The target is a pyridoxamine 5'-phosphate oxidase family protein from Hyphomicrobiales.

Target sequence: MGVREMTERESREVLAHRNVGHLACVHDNRPYVVPVHYAFDGEKLYVFSLAGQKVDWMRSNPNACLQVEESGEHHRWKSVLVQGTYQ

Starting minibinder sequence: EVHRADPDGGEGGYLEIPVPAEDDDSAVIEVLEAIIAQMERNNFPEDAEIIPLFKRLLAKHRRRRAAAQ

A model of the two together, with the target as the first chain:
């Protein structure tokens, strides 16, 4: 039924409580989504792909979005989107 | 149109995502240490097989850095 926007605090809690997310990136004007491991220390977002292939694509277009979700009881779930740029 | 690098409207800023070059061992080590630490803090059973993989990568980069000094 109802969907509500999470607060920044709730979003940061989800980021701290998970280890894997899906990283969206753009290469040659096409979107790609890959699973990555990540860490969030409250200030920086670290991402790493064990496959390694997408690193070169990240440098060609710096725009990225990380989606992290956390399932709760009774079909509740939380989804966090973090938009950012590669450095 | 699309999306600017504005990670969460609440802060009005965006998160920068470090993407170190593979041969920048110090930068890669920082990334791996942060990820391993978060996995160990969260301590999910499914990570028990993954953490060793990250630790082997970390050890590889630490050895490369030491050898280059």
């Amino acid at each position: 039924m109802g969907v509500r926007e999470m607060t920044e605090r709730e979003s940061r809690e989800v980021l701290a409580h998970r280890n894997v997310g899906h990283l969206a990136c753009v290469h040659d004007n096409r979107p790609y989504v890959v699973p990555v491991h990540y860490a969030f220390d409250g200030e920086k977002l670290y991402v790493f792909s064990l496959a390694g292939q997408k690193v070169d694509w990240m440098r060609s277009n710096p725009n990225a979005c990380l989606q992290v979700e956390e399932s709760g009881e009774h079909h509740r779930w939380k989804s966090v989107l973090v938009q950012g740029t590669y450095q | 149109e699309v999306h600017r690098a504005d990670p969460d409207g609440g802060e009005g800023g965006y998160l920068e995502i470090p993407v170190p070059a593979e041969d920048d061992d110090s930068a890669v080590i920082e990334v791996l240490e942060a990820i391993i630490a978060q996995m160990e803090r969260n301590n999910f059973p499914e990570d028990a097989e993954i953490i060793p993989l990250f630790k082997r990568l970390l050890a590889k980069h630490r050895r490369r850095r030491a050898a280059a000094q």

The structures and binding effects described here, however plausible, are computed predictions and have not been measured.

The first candidate changes the binder's tyrosine 14 to phenylalanine and isoleucine 35 to leucine. Tyr14, in a loop, touches target Thr85; Ile35, on the first helix, rests against target His37, Tyr38, Val47 and Phe48. Predicted affinity falls. Phe14 shifts to target Gly84, and Leu35 trades target Val47 for Tyr46. Either the missing hydroxyl or the altered branching may spoil the fit.

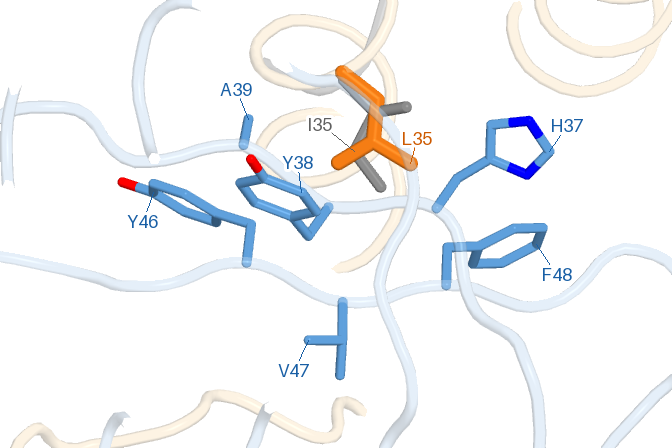
Isoleucine 35 to leucine near target His37, Tyr46 and Phe48, with the old side chain gray, the new orange and target residues blue. Each close-up shows one of several predicted models, with close polar atoms joined by dashes; the text follows the consensus of the predictions, so the two can differ.

The starting design, still the current lead, next takes glutamate 11 to tyrosine and asparagine 42 to arginine. Loop residue Glu11 has no steady contact, whereas helical Asn42 hydrogen-bonds to target Asn19 and the Ala16 backbone. Predicted affinity falls sharply, and no reliable binding arrangement emerges. Arginine may be too long to reproduce those bonds.

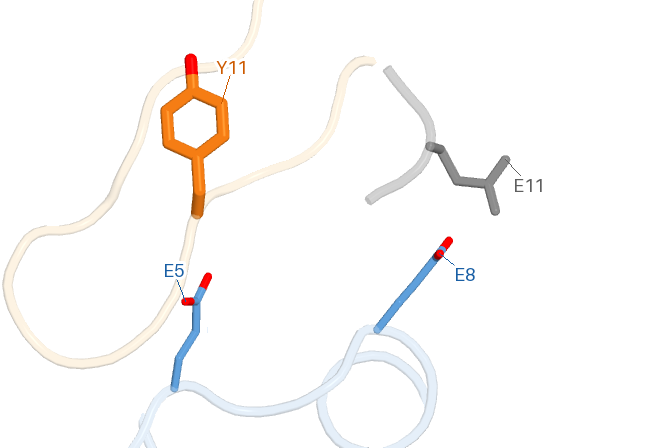
Glutamate 11 to tyrosine, overlaid on the earlier pose, near target Glu5 and Glu8.

Aspartate 6 to lysine alters a first-strand residue without a steady partner, while isoleucine 35 to tyrosine alters the contact with target His37 and Phe48. The candidate is far inferior by the score and cannot be placed with confidence. Crowding by the tyrosine ring is a plausible cause.

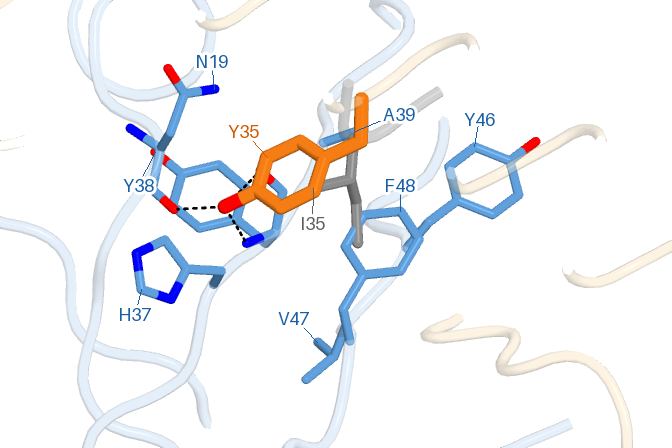
Isoleucine 35 to tyrosine near target His37, Tyr38 and Phe48.

Isoleucine 17 to leucine and proline 18 to isoleucine both lie in the binder's second strand. Ile17 touches target Leu45, Val47, Thr85 and Tyr86, and Pro18 touches target Tyr46. Predicted affinity rises, making this the current lead. Leu17 now reaches target Ala64 and Gly84, while Ile18 forms backbone hydrogen bonds with target Leu45 and Val47. Proline lacks an amide hydrogen, so replacing it probably improves strand pairing, although the leucine may contribute too.

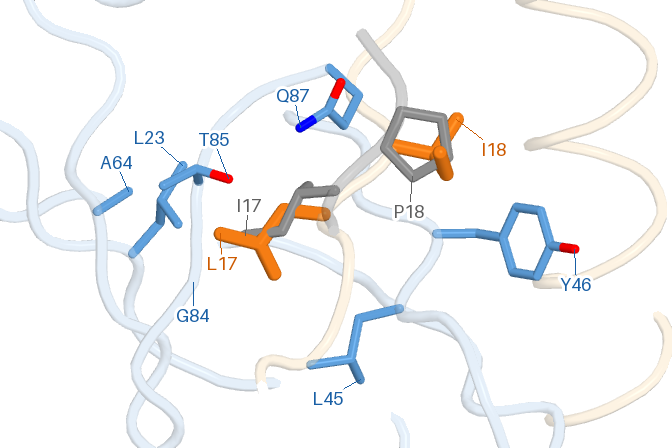
Isoleucine 17 to leucine and proline 18 to isoleucine among target Leu45, Tyr46, Ala64 and Thr85.

On the first helix, glutamate 30 to alanine and methionine 39 to arginine replace residues touching target Tyr46 and Asn19, respectively. The result is far inferior by the score. Arg39 hydrogen-bonds to target His37 and the Asn19 backbone, but binder Asn42 loses its bond to that asparagine, and Ala30 only grazes the tyrosine. The new bonds apparently fail to repay these losses.

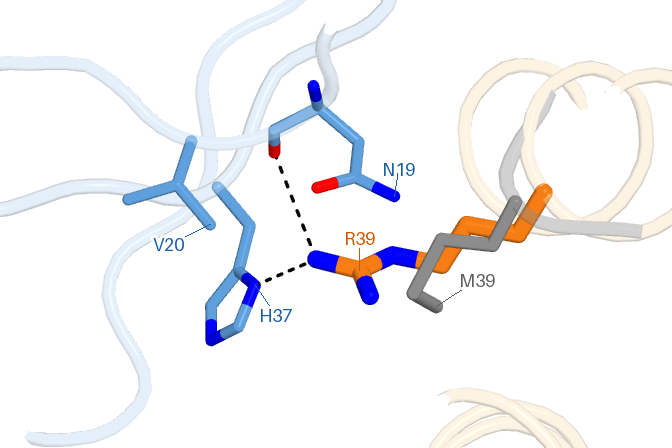
Methionine 39 to arginine beside target Asn19 and His37.

Isoleucine 35 to phenylalanine is paired with phenylalanine 44 to asparagine. Ile35 sits against target His37, Tyr38, Ala39 and Phe48, and loop residue Phe44 against target His17 and Arg18. Predicted affinity falls steeply, leaving the binding geometry uncertain. Excess bulk at position 35 could be responsible, perhaps with lost packing at 44.

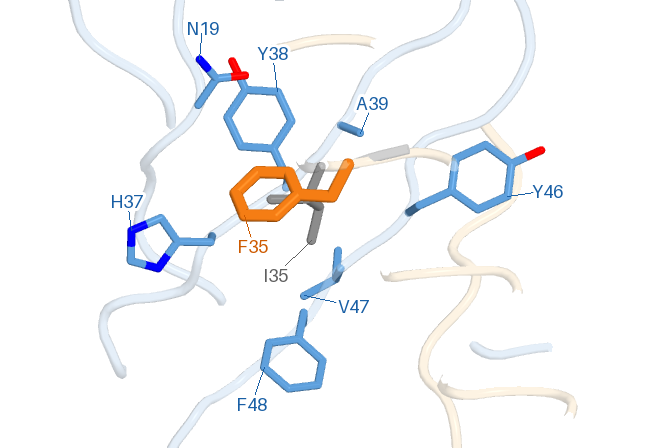
Isoleucine 35 to phenylalanine near target His37, Ala39 and Phe48.

The next candidate carries proline 7 to leucine and glutamate 16 to proline, one in each strand. Pro7 only brushes target Glu8 and Arg12; Glu16 touches target Lys44 and Gln87 and pairs with the Leu45 backbone. It is superior by the score, and both mutations join the current lead. Pro16 preserves those contacts. Leu7 gains backbone hydrogen bonds to target Leu81 and Gln83, and the binder's first two residues gain others to target His75, Gly2 and Arg4. Removing Pro7 may let the first strand pair along its length, while Pro16 may stiffen the second.

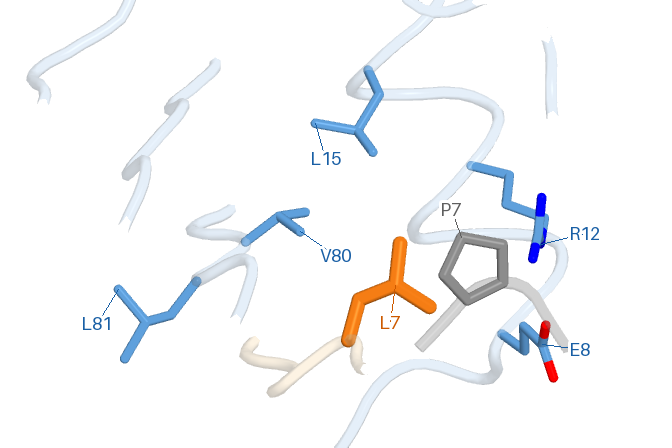
Proline 7 to leucine near target Glu8, Arg12 and Leu81, with the old binder overlaid on the new pose.

Glutamate 1 to asparagine comes with phenylalanine 44 to histidine. Glu1 pairs through its backbone with target His75 and Trp77, and Phe44 leans on target His17 and Arg18. Predicted affinity is essentially unchanged, so neither is kept. Asn1 retains the bond to target Trp77, His44 bonds to the target's His17 backbone, and binder Glu46 forms a salt bridge with target Arg18. Gains and losses seem to balance.

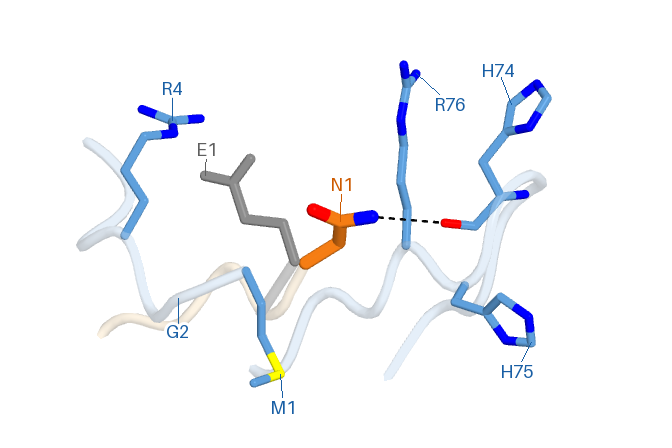
Glutamate 1 to asparagine near target Arg4 and His75.

Histidine 3 to tyrosine and proline 16 to isoleucine follow. His3 lies against target Arg4, Met6 and Lys78, and Pro16 against target Lys44 and Gln87. Predicted affinity falls greatly. Tyr3 keeps the same partners, but position 16 loses target Lys44 and binder Ile18 loses target Gln87. These small changes do not explain so large a drop.

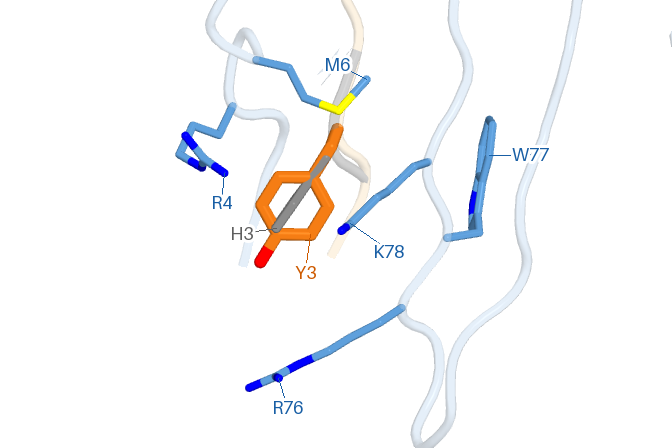
Histidine 3 to tyrosine among target Arg4, Met6 and Lys78.

Isoleucine 35 to leucine returns, now with leucine 57 to glutamine on the second helix. Both original residues touch target Phe48. The candidate is inferior by the score. Leu35 adds contacts with target Ala39 and Tyr46, while Gln57 has no steady partner. Lost nonpolar cover on the target's Phe48 may matter, as may leucine's shape.

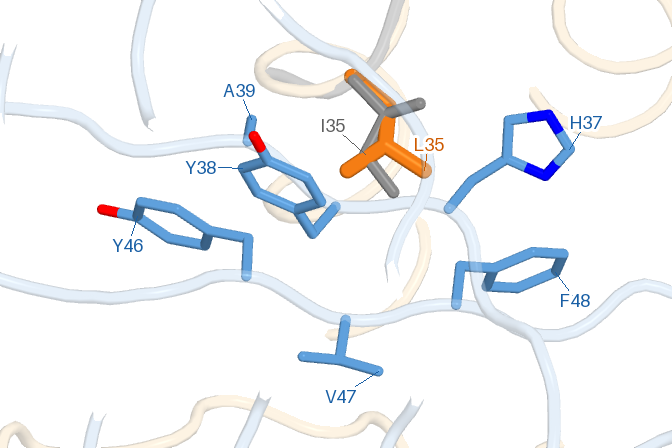
Isoleucine 35 to leucine near target Ala39, Tyr46 and Phe48.

In the first strand, arginine 4 to lysine and aspartate 6 to serine replace residues that touch target Val3 and skim target Leu81, respectively. Predicted affinity holds level, and the current lead stays. Lys4 retains backbone bonds to target Arg4 and Met6, and Ser6 remains marginal, suggesting that the main chain does the work here.

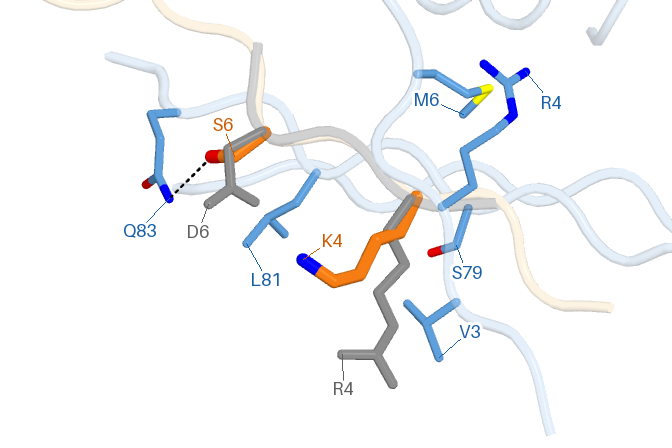
Arginine 4 to lysine and aspartate 6 to serine near target Val3, Met6 and Leu81.

Isoleucine 35 to aspartate and phenylalanine 54 to serine change two helical residues that share target His37, with Phe54 also touching target Leu50. This candidate is far inferior by the score, with no dependable model of the complex. Small polar groups probably leave the patch uncovered, and burying aspartate's charge would be costly.

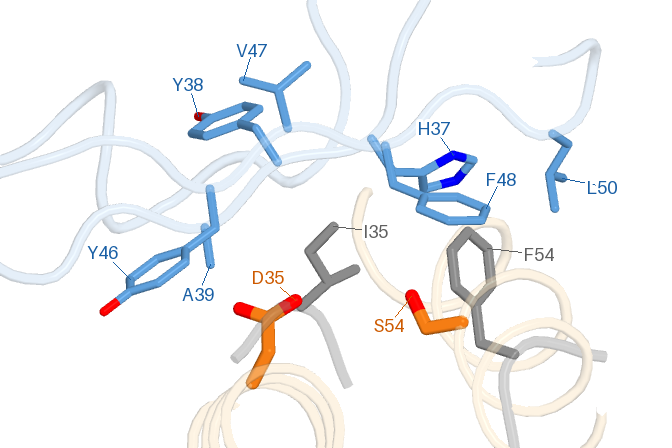
Isoleucine 35 to aspartate and phenylalanine 54 to serine, overlaid on the earlier pose, near target His37, Phe48 and Leu50.

Glutamate 1 to lysine reverses a charge beside target His75 and Trp77, while phenylalanine 54 to leucine replaces the ring against target His37 and Leu50. The candidate ties by the score and is set aside. Lys1 keeps its backbone bonds, Leu54 still touches target Leu50, and binder Met39 picks up target His37. A smaller nonpolar residue seems adequate at 54.

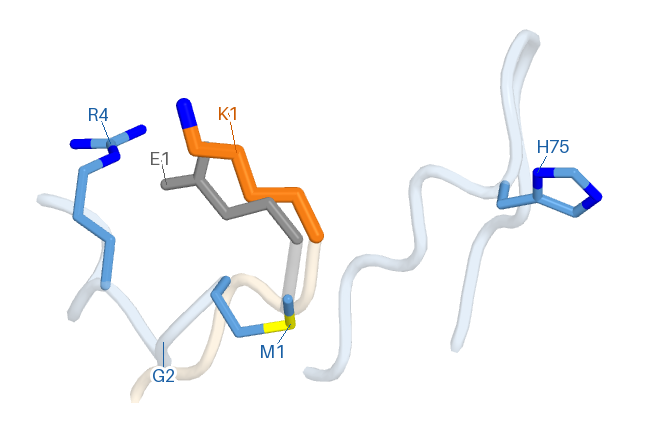
Glutamate 1 to lysine near target Arg4 and His75.

Next come glutamate 30 to arginine and glutamine 38 to arginine. Glu30 touches target Tyr46, and Gln38 reaches from the first helix to hydrogen-bond with the target backbone at Leu15, Ala16, Arg18 and Phe40. Predicted affinity falls. Arg30 loses steady contact, and of those bonds Arg38 keeps only the one to Ala16. Glutamine's amide both donates and accepts hydrogen bonds, which probably suits this site better than arginine's donor-only group.

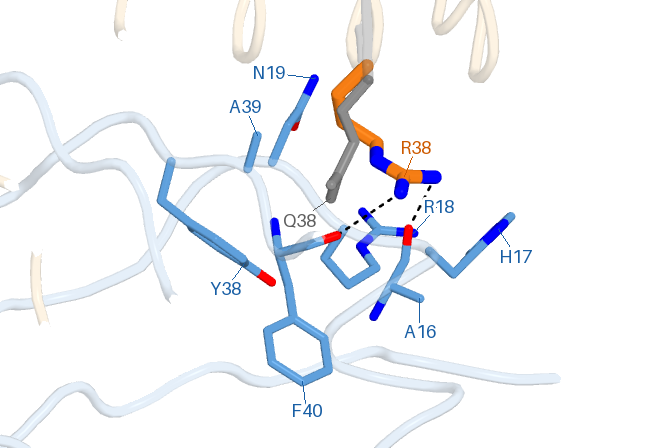
Glutamine 38 to arginine near target Ala16, Arg18 and Phe40.

Phenylalanine 44 to lysine alters the contact with target His17 and Arg18, and isoleucine 50 to valine shortens a second-helix residue on target His37. Predicted affinity scarcely moves, and the current lead stands. Lys44 bonds to the target's His17 backbone and Val50 keeps its partner, so neither original side chain appears essential.

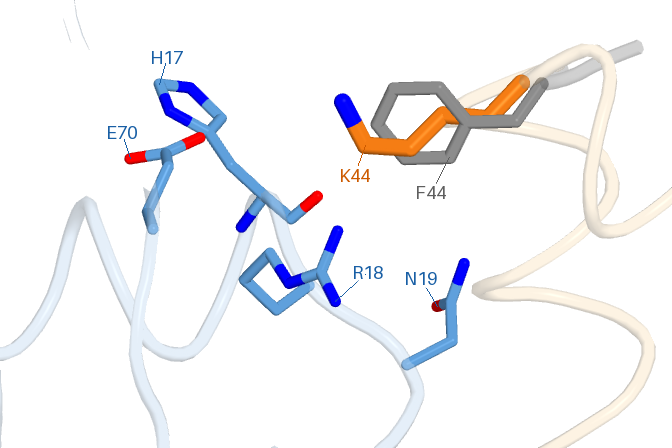
Phenylalanine 44 to lysine beside target His17 and Arg18.

Isoleucine 18 to valine and valine 31 to phenylalanine change two neighbors of target Tyr46; helical Val31 also meets target Phe48. The pair is far inferior by the score, and the binder's placement becomes uncertain. A ring at 31 may not fit against those aromatics, though trimming position 18 could also hurt.

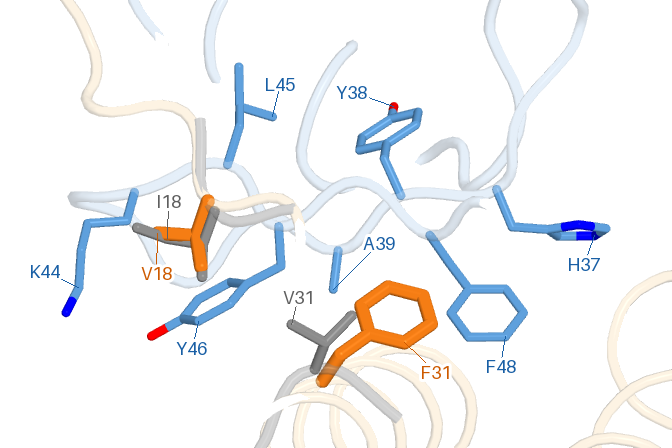
Isoleucine 18 to valine and valine 31 to phenylalanine around target Tyr46 and Phe48.

Alanine 34 to methionine and isoleucine 35 to phenylalanine enlarge adjacent helical residues, the first facing target Tyr46 and the second target His37, Tyr38 and Phe48. Predicted affinity falls heavily, and no trustworthy pose results. The helix probably lies too close to the target for the added volume.

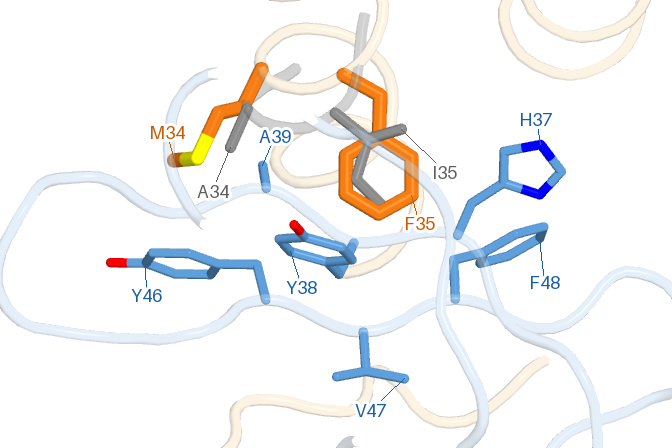
Alanine 34 to methionine and isoleucine 35 to phenylalanine near target His37, Tyr46 and Phe48.

Valine 31 to leucine accompanies asparagine 42 to phenylalanine. Val31 contacts target Tyr46 and Phe48, while Asn42 bonds to target Asn19 and the backbone of Ala16 and His17. The candidate is far inferior by the score, its binding mode unresolved. Phenylalanine's inability to make those bonds is a likely factor, and leucine may add crowding.

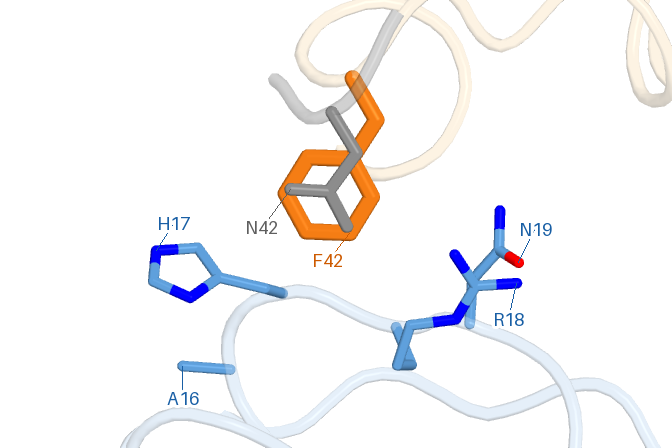
Asparagine 42 to phenylalanine near target Ala16, His17 and Asn19.

Histidine 3 to leucine is combined with tyrosine 14 to proline. His3 touches target Arg4, Met6 and Lys78, and Tyr14 spans target Gln83 to Thr85. Predicted affinity stays about the same, and neither mutation is adopted. Leu3 keeps its backbone bonds to target Trp77 and Ser79, and Pro14 still meets target Gly84 and Thr85, which may explain the tolerance.

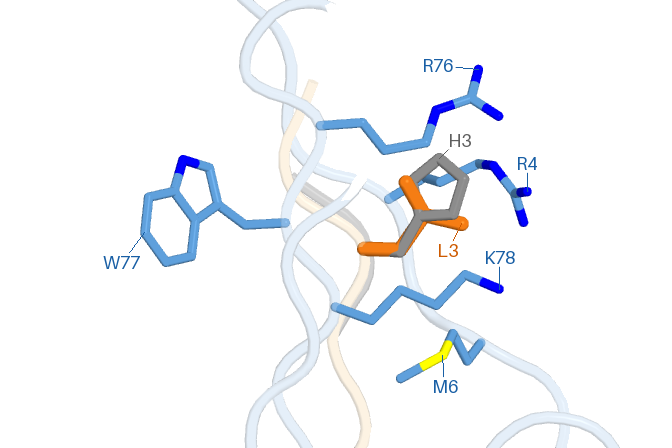
Histidine 3 to leucine among target Arg4, Met6, Arg76 and Lys78.

The best design overall combines proline 7 to leucine, glutamate 16 to proline, isoleucine 17 to leucine and proline 18 to isoleucine. It is far superior to the start by the score, and its interface is predicted with confidence.

Final sequence: EVHRADLDGGEGGYLPLIVPAEDDDSAVIEVLEAIIAQMERNNFPEDAEIIPLFKRLLAKHRRRRAAAQ

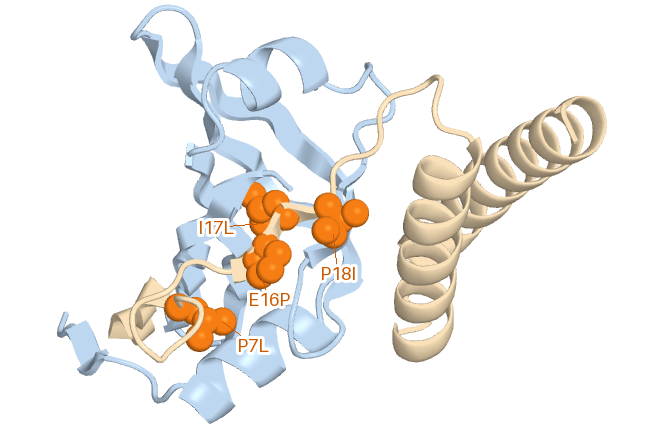
The final complex, with the target pale blue, the binder pale orange and side chains that differ from the start as orange spheres.

Against this target, the predictions favor two binder strands, around positions 1 to 7 and 15 to 18, that pair with the target's backbone. They prefer leucine at 7 and 17, isoleucine at 18 and proline at 16, although these arrived in pairs. Proline is best avoided at 7 and 18, where backbone hydrogen bonds can form.

On the first helix, they favor compact nonpolar Val31, Ala34 and Ile35 against the target's His37, Tyr46 and Phe48, and the amides of Gln38 and Asn42 against the target backbone around Ala16. Nonpolar residues at binder positions 50, 54 and 57 complete the packing, while 1, 4, 6 and 44 tolerate some variation. With the caution that no mutation was tested alone, the predictions argue against extra bulk at 31, 34 or 35, charge or altered branching at 35, arginine at 38 or 39, and loss of the amide at 42.